# Fitting a minibinder to zona occludens toxin

The binder covers a patch of the target made of a short strand, the loops around it and the edges of nearby helices. Greasy methionine and isoleucine side chains lie near the middle, with glutamates and lysines around the rim. The target is zona occludens toxin from Nitrosomonas ureae, possibly just one domain of it, and the binder is a 63-residue miniprotein. Every structure and outcome here is a computed prediction, and none has been checked by experiment.

Target sequence: MVIILTATPGCGKTNHAVWSHIKPAVENERIVYVCGIPDLKLMHIKLLIAKLNTWAERTPIDPIDPEGKQKLNNITEGSLIVVDEAAYPWPAIDLKDPPEYIKYLSQHRKHGLDFLVITQSPKFVHPFVLENADRHIHLSQEWSGNKQYEWSEYCEPETENQPGQCSQEAVQTGKESVRIVLLSQPACRKTETRDSQNGLCGNFPIIRSSGNGHDHLWAHY

Starting binder sequence: SKERRKKMKKQLKKIVKILLKRQGLDDGIDEKLQKVEKLKDDDRPIPISDDIEIYFPFEELDN

A model of the two together, with the target as the first chain:
């Protein structure tokens, strides 16, 4: 599964990723690879961008049958791969000839991989990444409250040249927030007394207990 | 809590085995698992190979 997570500024997309996706994966004994979340206080394997972009390197399991099943060289099959701010590793360049690590995203199911792709700037993410989305989750801070929207594909919210329609016809109201989850935003960390005391969106002990940046990115967004 | 940390160490040992076996480093598994068992309040990453490290926090998010 490829999940695209977007948010308006200040909506806690990193915090949502941690509580709704990473923590459950760790608790289910999955191997979790993470690119771009500094100081994450959950068990994971850290990926720098260069290492992330080797994920599609693979070798035939049977060397006599090079067209047969292949094993990933650098990533354990069945893992969760988390990419925070995907515009950095997967920018919207070389649109006609994408790199292999973008092109091969269409084959992630062969390896039992799930991807969580996080960005506040989806227009700067390579469109082939977005086209592979099985879910799009959008967090919005609206004057009526914080909202969570969900689609079964990447839904570009702005369609000035094509007003009104994304592939949400199977959704009860399309873009009208019909997929509003009745969750409080992952602000359960924000409403904890400890987080309010230190001004972080999440509790600083939740991410880290020190000022070395452990909790900054995902607690506050 | 200590119970959650013990559970996470058990999971960490499983992951260490998987990663070492995938890399053909089976002979070093028992030694690496002994190091995992002795982990204390130390937030050092656990090296598996040249460019693979596991981060294991001693404090969980709900502490």
């Amino acid at each position: 599964m490829v999940i695209i997570l977007t948010a308006t500024p200040g909506c806690g997309k990193t915090n949502h990723a941690v509580w709704s996706h990473i923590k459950p994966a760790v608790e289910n004994e999955r191997i979790v690879y993470v690119c771009g979340i500094p100081d994450l206080k959950l068990m994971h394997i850290k990926l720098l961008i260069a290492k992330l972009n080797t994920w599609a390197e693979r070798t035939p399991i049977d060397p006599i049958d090079p067209e047969g099943k292949q094993k990933l060289n650098n990533i354990t099959e069945g893992s969760l791969i988390v990419v925070d701010e995907a515009a950095y590793p997967w920018p919207a360049i070389d649109l006609k000839d994408p790199p292999e690590y973008i092109k091969y995203l269409s084959q992630h199911r062969k390896h039992g991989l799930d991807f969580l792709v996080i960005t506040q700037s989806p227009k700067f993410v390579h469109p082939f990444v977005l086209e592979n989305a099985d879910r799009h989750i959008h967090l919005s801070q609206e004057w009526s409250g914080n909202k969570q929207y969900e689609w079964s594909e990447y839904c570009e919210p702005e369609t000035e040249n094509q007003p009104g329609q994304c592939s949400q016809e199977a959704v009860q109201t399309g873009k009208e927030s019909v997929r509003i989850v009745l969750l409080s935003q992952p602000a359960c960390r924000k409403t904890e007394t400890r987080d309010s005391q230190n001004g972080l969106c999440g509790n600083f002990p939740i991410i880290r207990s020190s000022g070395n940046g452990h909790d900054h990115l995902w607690a506050h967004y | 809590s200590k119970e959650r940390r013990k559970k996470m160490k058990k999971q960490l040992k499983k992951i260490v085995k998987i990663l070492l076996k995938r890399q053909g480093l089976d002979d070093g598994i028992d030694e690496k698992l002994q190091k995992v068992e002795k982990l204390k309040d130390d937030d050092r990453p656990i090296p598996i190979s040249d460019d693979i490290e596991i981060y294991f926090p001693f404090e969980e998010l709900d502490n």

At the start, the binder's first helix lies across the patch. Its M8 and L12 rest on target M43, I15 on target I31 and L19 on target I45, while K14 forms a salt bridge with target E29. The binder's second strand runs alongside target H44. Each round makes one swap in the binder and compares the result with the baseline, the best design so far.

## The binder's tail

Round 1 makes the swap L61Y, which is predicted to be harmless but no improvement. Position 61 sits in the loop at the binder's C-terminal end, where neither leucine nor tyrosine keeps a steady contact with the target. The added ring and hydroxyl apparently find no partner, and the baseline stays as it is.

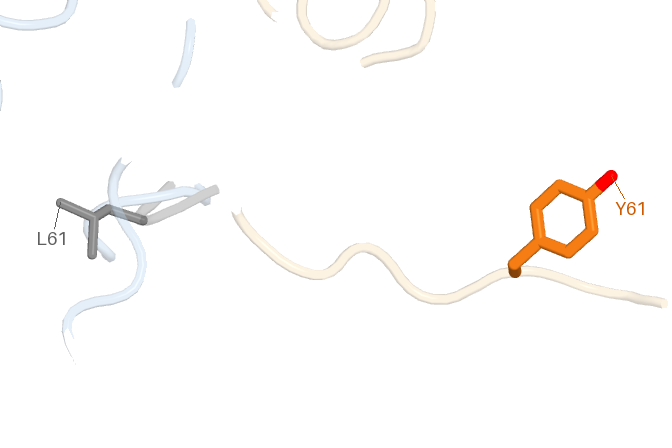
L61Y, with the old binder laid onto the new pose and no target residue near enough to draw; close-ups show the old side chain in gray, the new one in orange and target residues in blue. The close-ups each come from a single predicted structure, whose polar contacts are dashed; only those that persist from model to model count as bonds in the text.

In round 2, L61V ranks about level with the baseline. The binder shifts on the target, but the smaller valine also makes no lasting contact. Since a larger and a smaller side chain fare alike, this position seems to contribute little. Leucine stays.

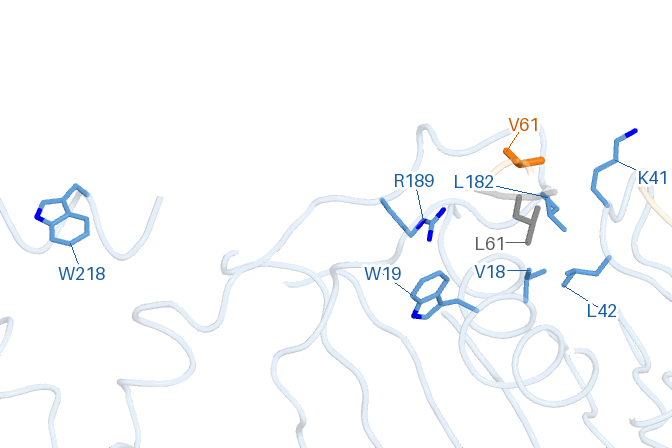
L61V, with target V18, W19, K41, L42, L182, R189 and W218.

## The first helix over target M43

Round 3 tries L12F, and the design ranks far worse. Binder L12 lies against the flexible, nonpolar side chain of target M43. With phenylalanine there, the binder can no longer be placed with confidence, so there are no new contacts to interpret. One plausible reading is that a rigid ring does not fit the space that leucine fills.

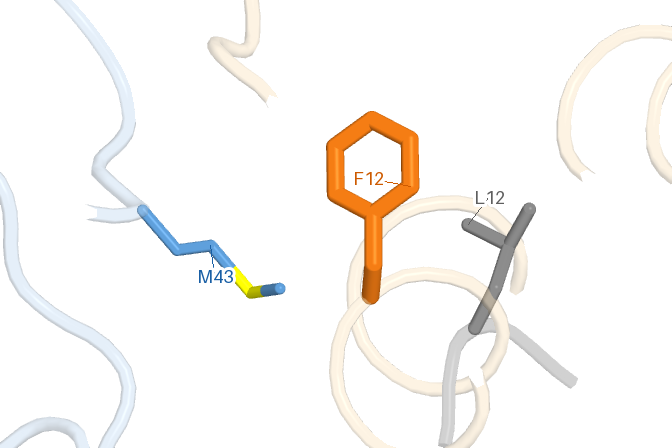
L12F, with target M43.

L12N, in round 4, is predicted to be very harmful, and again no reliable pose emerges. Asparagine is close to leucine in size, but its polar amide is a poor partner for methionine, and it is less favorable in a helix. Together, the two swaps suggest that this position needs both nonpolar character and a suitable shape. L12 is kept.

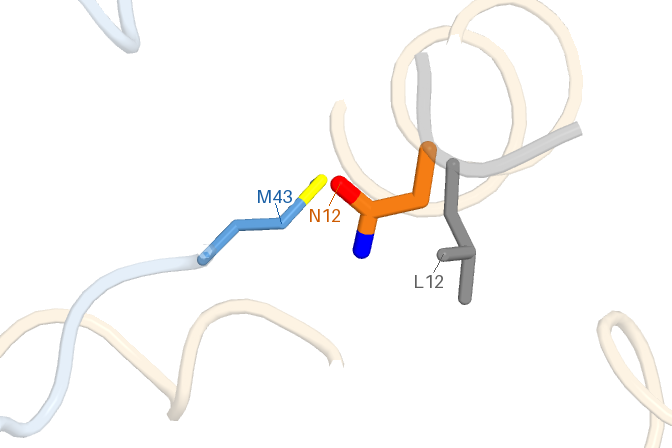
L12N, with the variant laid onto the earlier design's pose and target M43 drawn.

## The strand beside target H44

Round 5 brings Y55W, with no real change in rank. Tyrosine, in the binder's second strand, makes a backbone-to-backbone hydrogen bond with target H44 and lies against target H44 and K46. Tryptophan does the same, so the larger ring seems to add nothing. The pose shifts and binder D51 loses its salt bridge to target K51, without a net penalty. The baseline retains tyrosine.

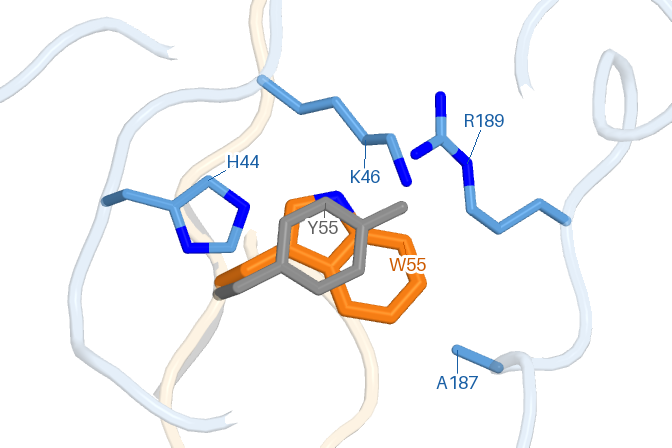
Y55W, with the old binder laid onto the new pose and target H44, K46, A187 and R189 drawn.

## The first helix from target I31 to E77

The swap in round 6, I15W, is predicted to be helpful. Isoleucine at this helix position touches only target I31. Tryptophan spreads across target R30, I31 and V32 on one side and M43, H44 and I45 on the other. Its broad ring probably fills room that isoleucine leaves empty between these two stretches of chain.

The binder also settles into a different pose. Its K14 now packs against target E29, L19 against target I31 and I52 against target I45, while Q11 loses touch with target E29. Some of the benefit may come from this wider rearrangement. The design with W15 becomes the baseline.

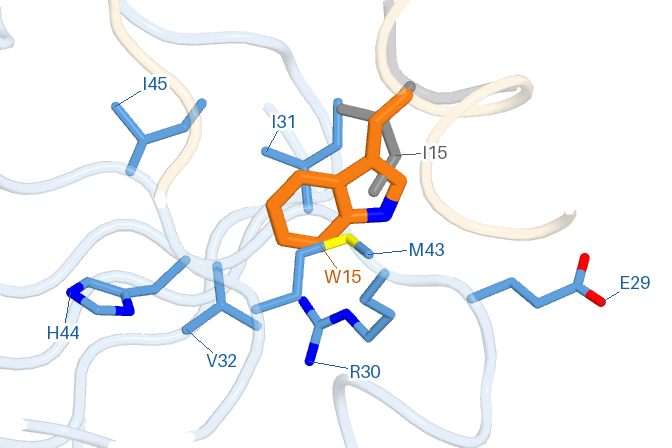
I15W, with target E29, R30, I31, V32, M43, H44 and I45.

R22Q, in round 7, ranks about the same. Further along the helix, arginine forms a salt bridge with target E77, hydrogen-bonds to the backbone of target L72 and I75, and packs against target K71 and T76. In a shifted pose, glutamine keeps the I75 bond, the T76 contact and a backbone hydrogen bond with K71, but gives up E77 and L72. It also removes a positive charge from beside the positive K71, which may offset those losses. R22 remains.

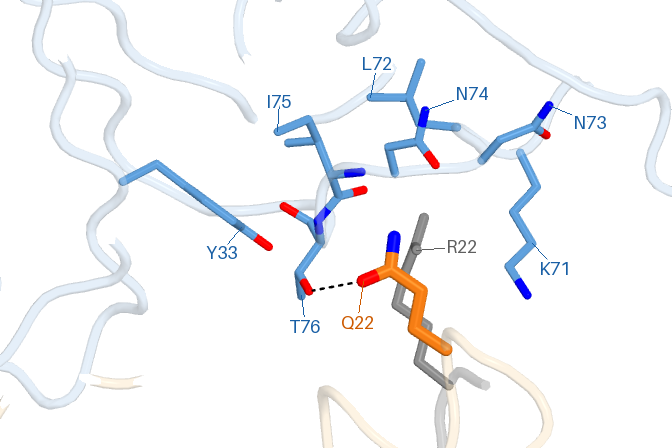
R22Q, with target Y33, K71, L72, N73, N74, I75 and T76.

Round 8 tests I18M, which ranks far worse. Isoleucine rests on target I31, and methionine keeps that contact while also reaching target T76. Elsewhere, binder Q11 trades packing on target V26 for E29, K14 stops packing on target E29, and P57 picks up target M43. These changes do not explain so large a drop. Perhaps the stiff, branched isoleucine seats the helix better than a flexible methionine. I18 is kept.

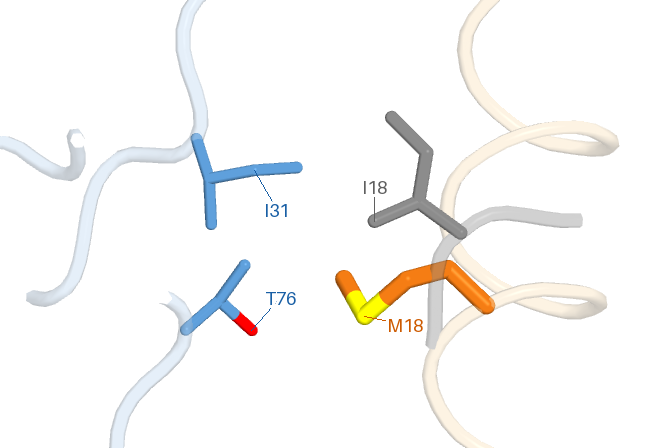
I18M, with target I31 and T76.

## The binder's loops

In round 9, D62E is predicted to be neutral. The swap lengthens an acidic side chain in the tail, and neither version holds a contact with the target. Binder F56 comes away from target M43 at no evident cost, and the baseline is unchanged.

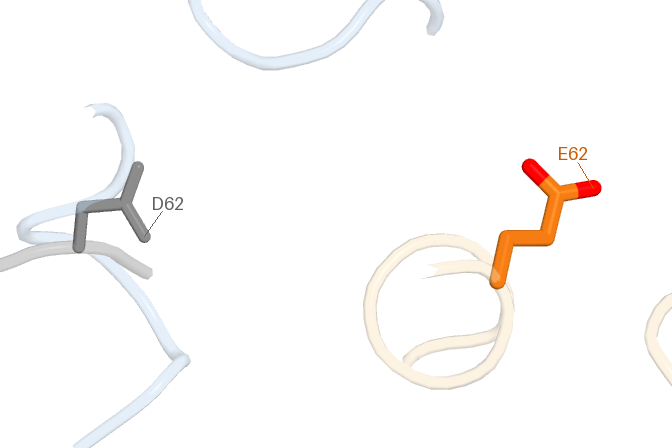
D62E, with the old binder laid onto the new pose and no target residue near enough to draw.

Round 10 makes the same substitution in another loop, D42E, and the rank hardly moves. Neither side chain engages the target steadily. Elsewhere, binder R4 approaches the like-charged target K23 and Q11 regains target E29, while W15 stops packing on target I45 and D51 on target K51. Evidently some contacts can come and go without altering the outcome. Aspartate stays.

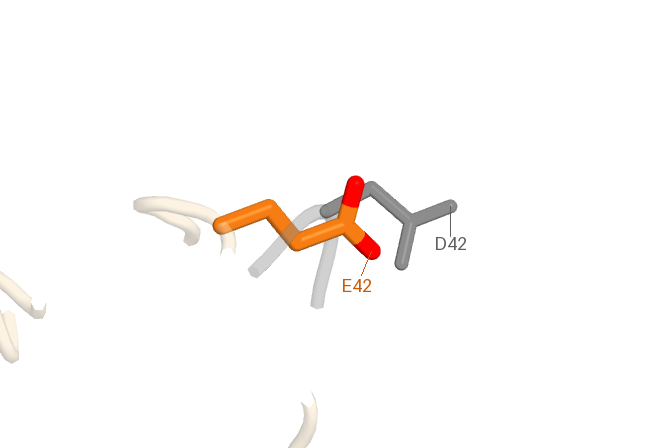
D42E, with no target residue near enough to draw.

P57I, in round 11, is predicted to be harmless, though it brings no gain. Proline, just past the second strand, sits against target K41 and L42. Isoleucine keeps only K41, and neighboring binder F56 loses target M43. This end of the interface appears tolerant of looser packing. The swap is not carried forward.

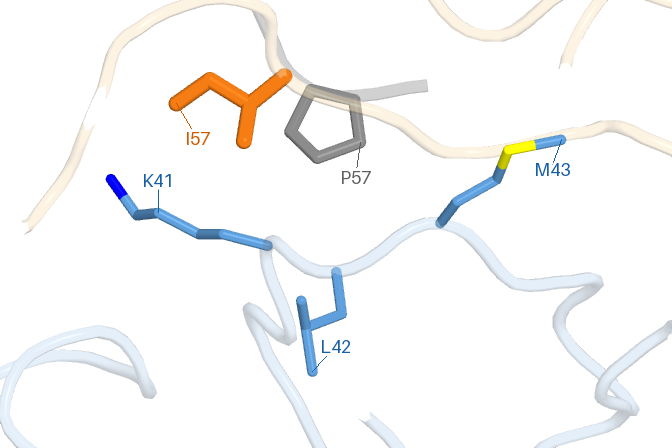
P57I, with target K41, L42 and M43.

## The first helix beside target E29

With Q11I in round 12, the design ranks better. Glutamine hydrogen-bonds to the backbone of target V26 and packs against target V26 and M43. Isoleucine cannot make that bond, and instead lies against target E27, E29 and M43. A nonpolar side chain can suit such neighbors, because glutamate has a stem of carbon atoms beneath its charged tip.

Binder W15 also gains a hydrogen bond to the backbone of target E29, which may be part of the benefit. The design improves even though W15 leaves target I45, D51 stops packing on target K51 and R4 nears target K23. The baseline now carries both I11 and W15.

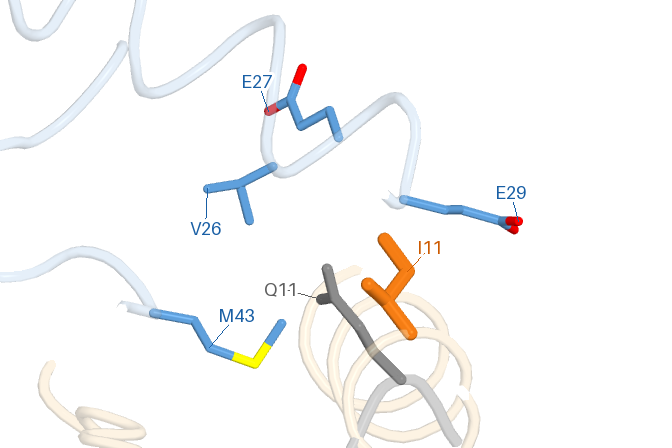
Q11I, with target V26, E27, E29 and M43.

Round 13 introduces K14P, predicted to be severely harmful. Lysine packs against target E29 and pairs with its charge, whereas the proline variant yields no dependable pose. Proline removes the salt bridge, but it also lacks the backbone NH that a helix needs and probably distorts the main binding helix. This round cannot separate the two effects. K14 is retained.

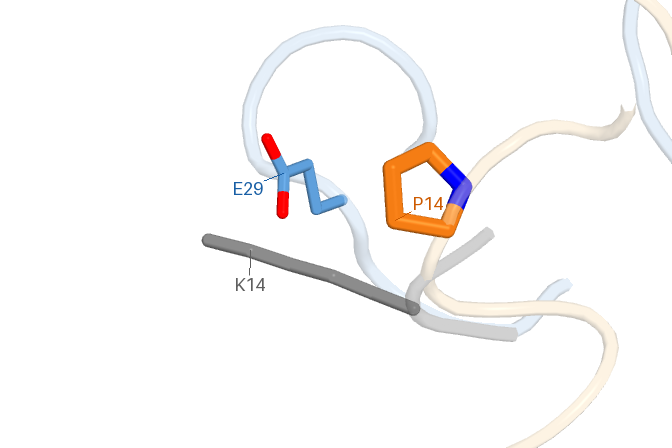
K14P, with target E29.

## The second strand and the loop after it

Y55T, in round 14, ranks on a par with the baseline. Threonine, which is well suited to strands, keeps the backbone hydrogen bond and the packing with target H44 but does not reach target K46. As tyrosine, tryptophan and threonine all fare alike, the backbone pairing probably matters more than the ring. Tyrosine stays in place.

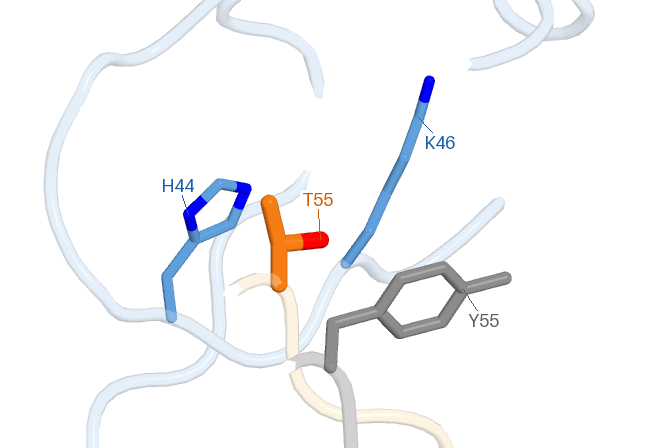
Y55T, with target H44 and K46.

Round 15 tries P57D, which is predicted to make little difference. Aspartate loses target L42 but still touches target K41, and it forms a backbone-to-backbone hydrogen bond with that residue. Binder K10 gains a salt bridge to target E29, while M8 loses target M43 and I11 loses target E27. Proline, isoleucine and aspartate rank alike here, suggesting little preference for any one chemistry. P57 is kept.

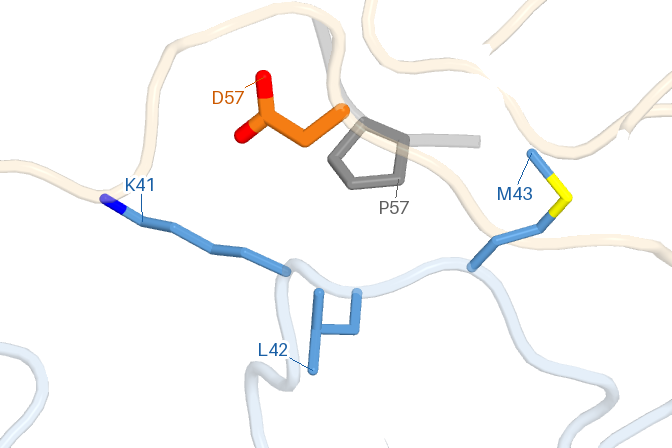
P57D, with target K41, L42 and M43.

Round 16 returns to Y55W, now alongside I11 and W15, and the rank is essentially unchanged. Tryptophan reproduces tyrosine's backbone bond to target H44 and its packing on target H44 and K46. Binder W15 regains target I45, with no clear benefit. The baseline stands.

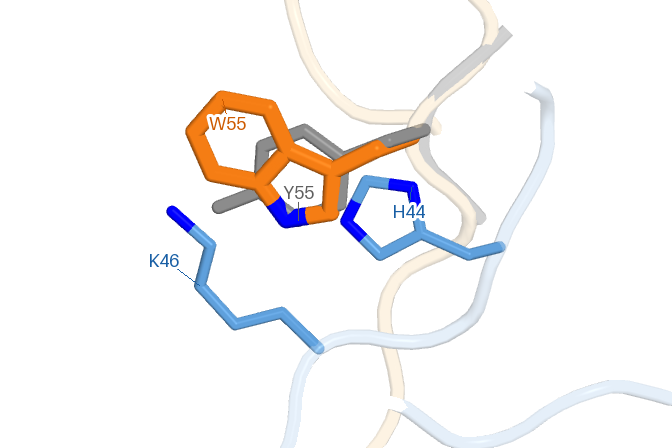
Y55W, with target H44 and K46.

## The whole interface

The best design is the one from round 12, which differs from the start by I15W and Q11I. It ranks far better than the starting binder, and its interface is predicted with confidence.

Final binder sequence: SKERRKKMKKILKKWVKILLKRQGLDDGIDEKLQKVEKLKDDDRPIPISDDIEIYFPFEELDN

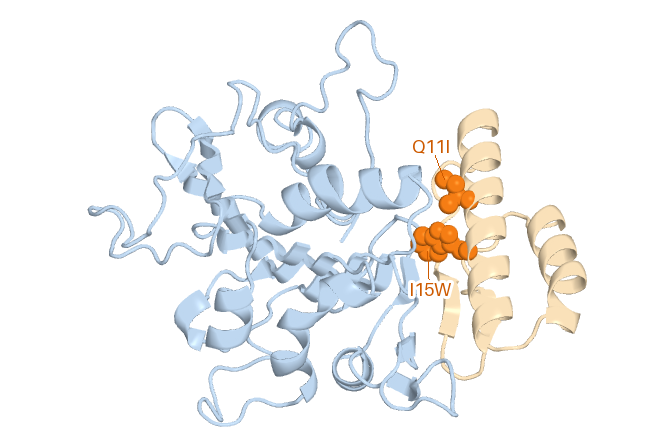
The final complex, with the target in pale blue, the binder in pale orange and the side chains that differ from the start as orange spheres.

The predictions favor a binder whose first helix presents a well-fitted nonpolar face to target I31 and M43. Position 15 does better with a broad tryptophan spanning the two stretches of target chain, and position 11 with isoleucine against the E27 and E29 side chains and M43. Leucine at 12 and isoleucine at 18 are best left alone. The changes to avoid are phenylalanine or asparagine at 12, methionine at 18 and proline at 14, where lysine suits both the helix and target E29.

The rest of the interface is predicted to be more forgiving. Position 55 accepts aromatic or small side chains, all of which keep the backbone pairing with target H44. Position 22 takes arginine or glutamine, both able to bond to the target's backbone, and position 57 tolerates nonpolar or acidic residues. Swaps at binder positions 42, 61 and 62, which hold no steady contact, offer no predicted gain. What the predictions reward on this target is an intact helix with side chains shaped to the surface around I31 and M43.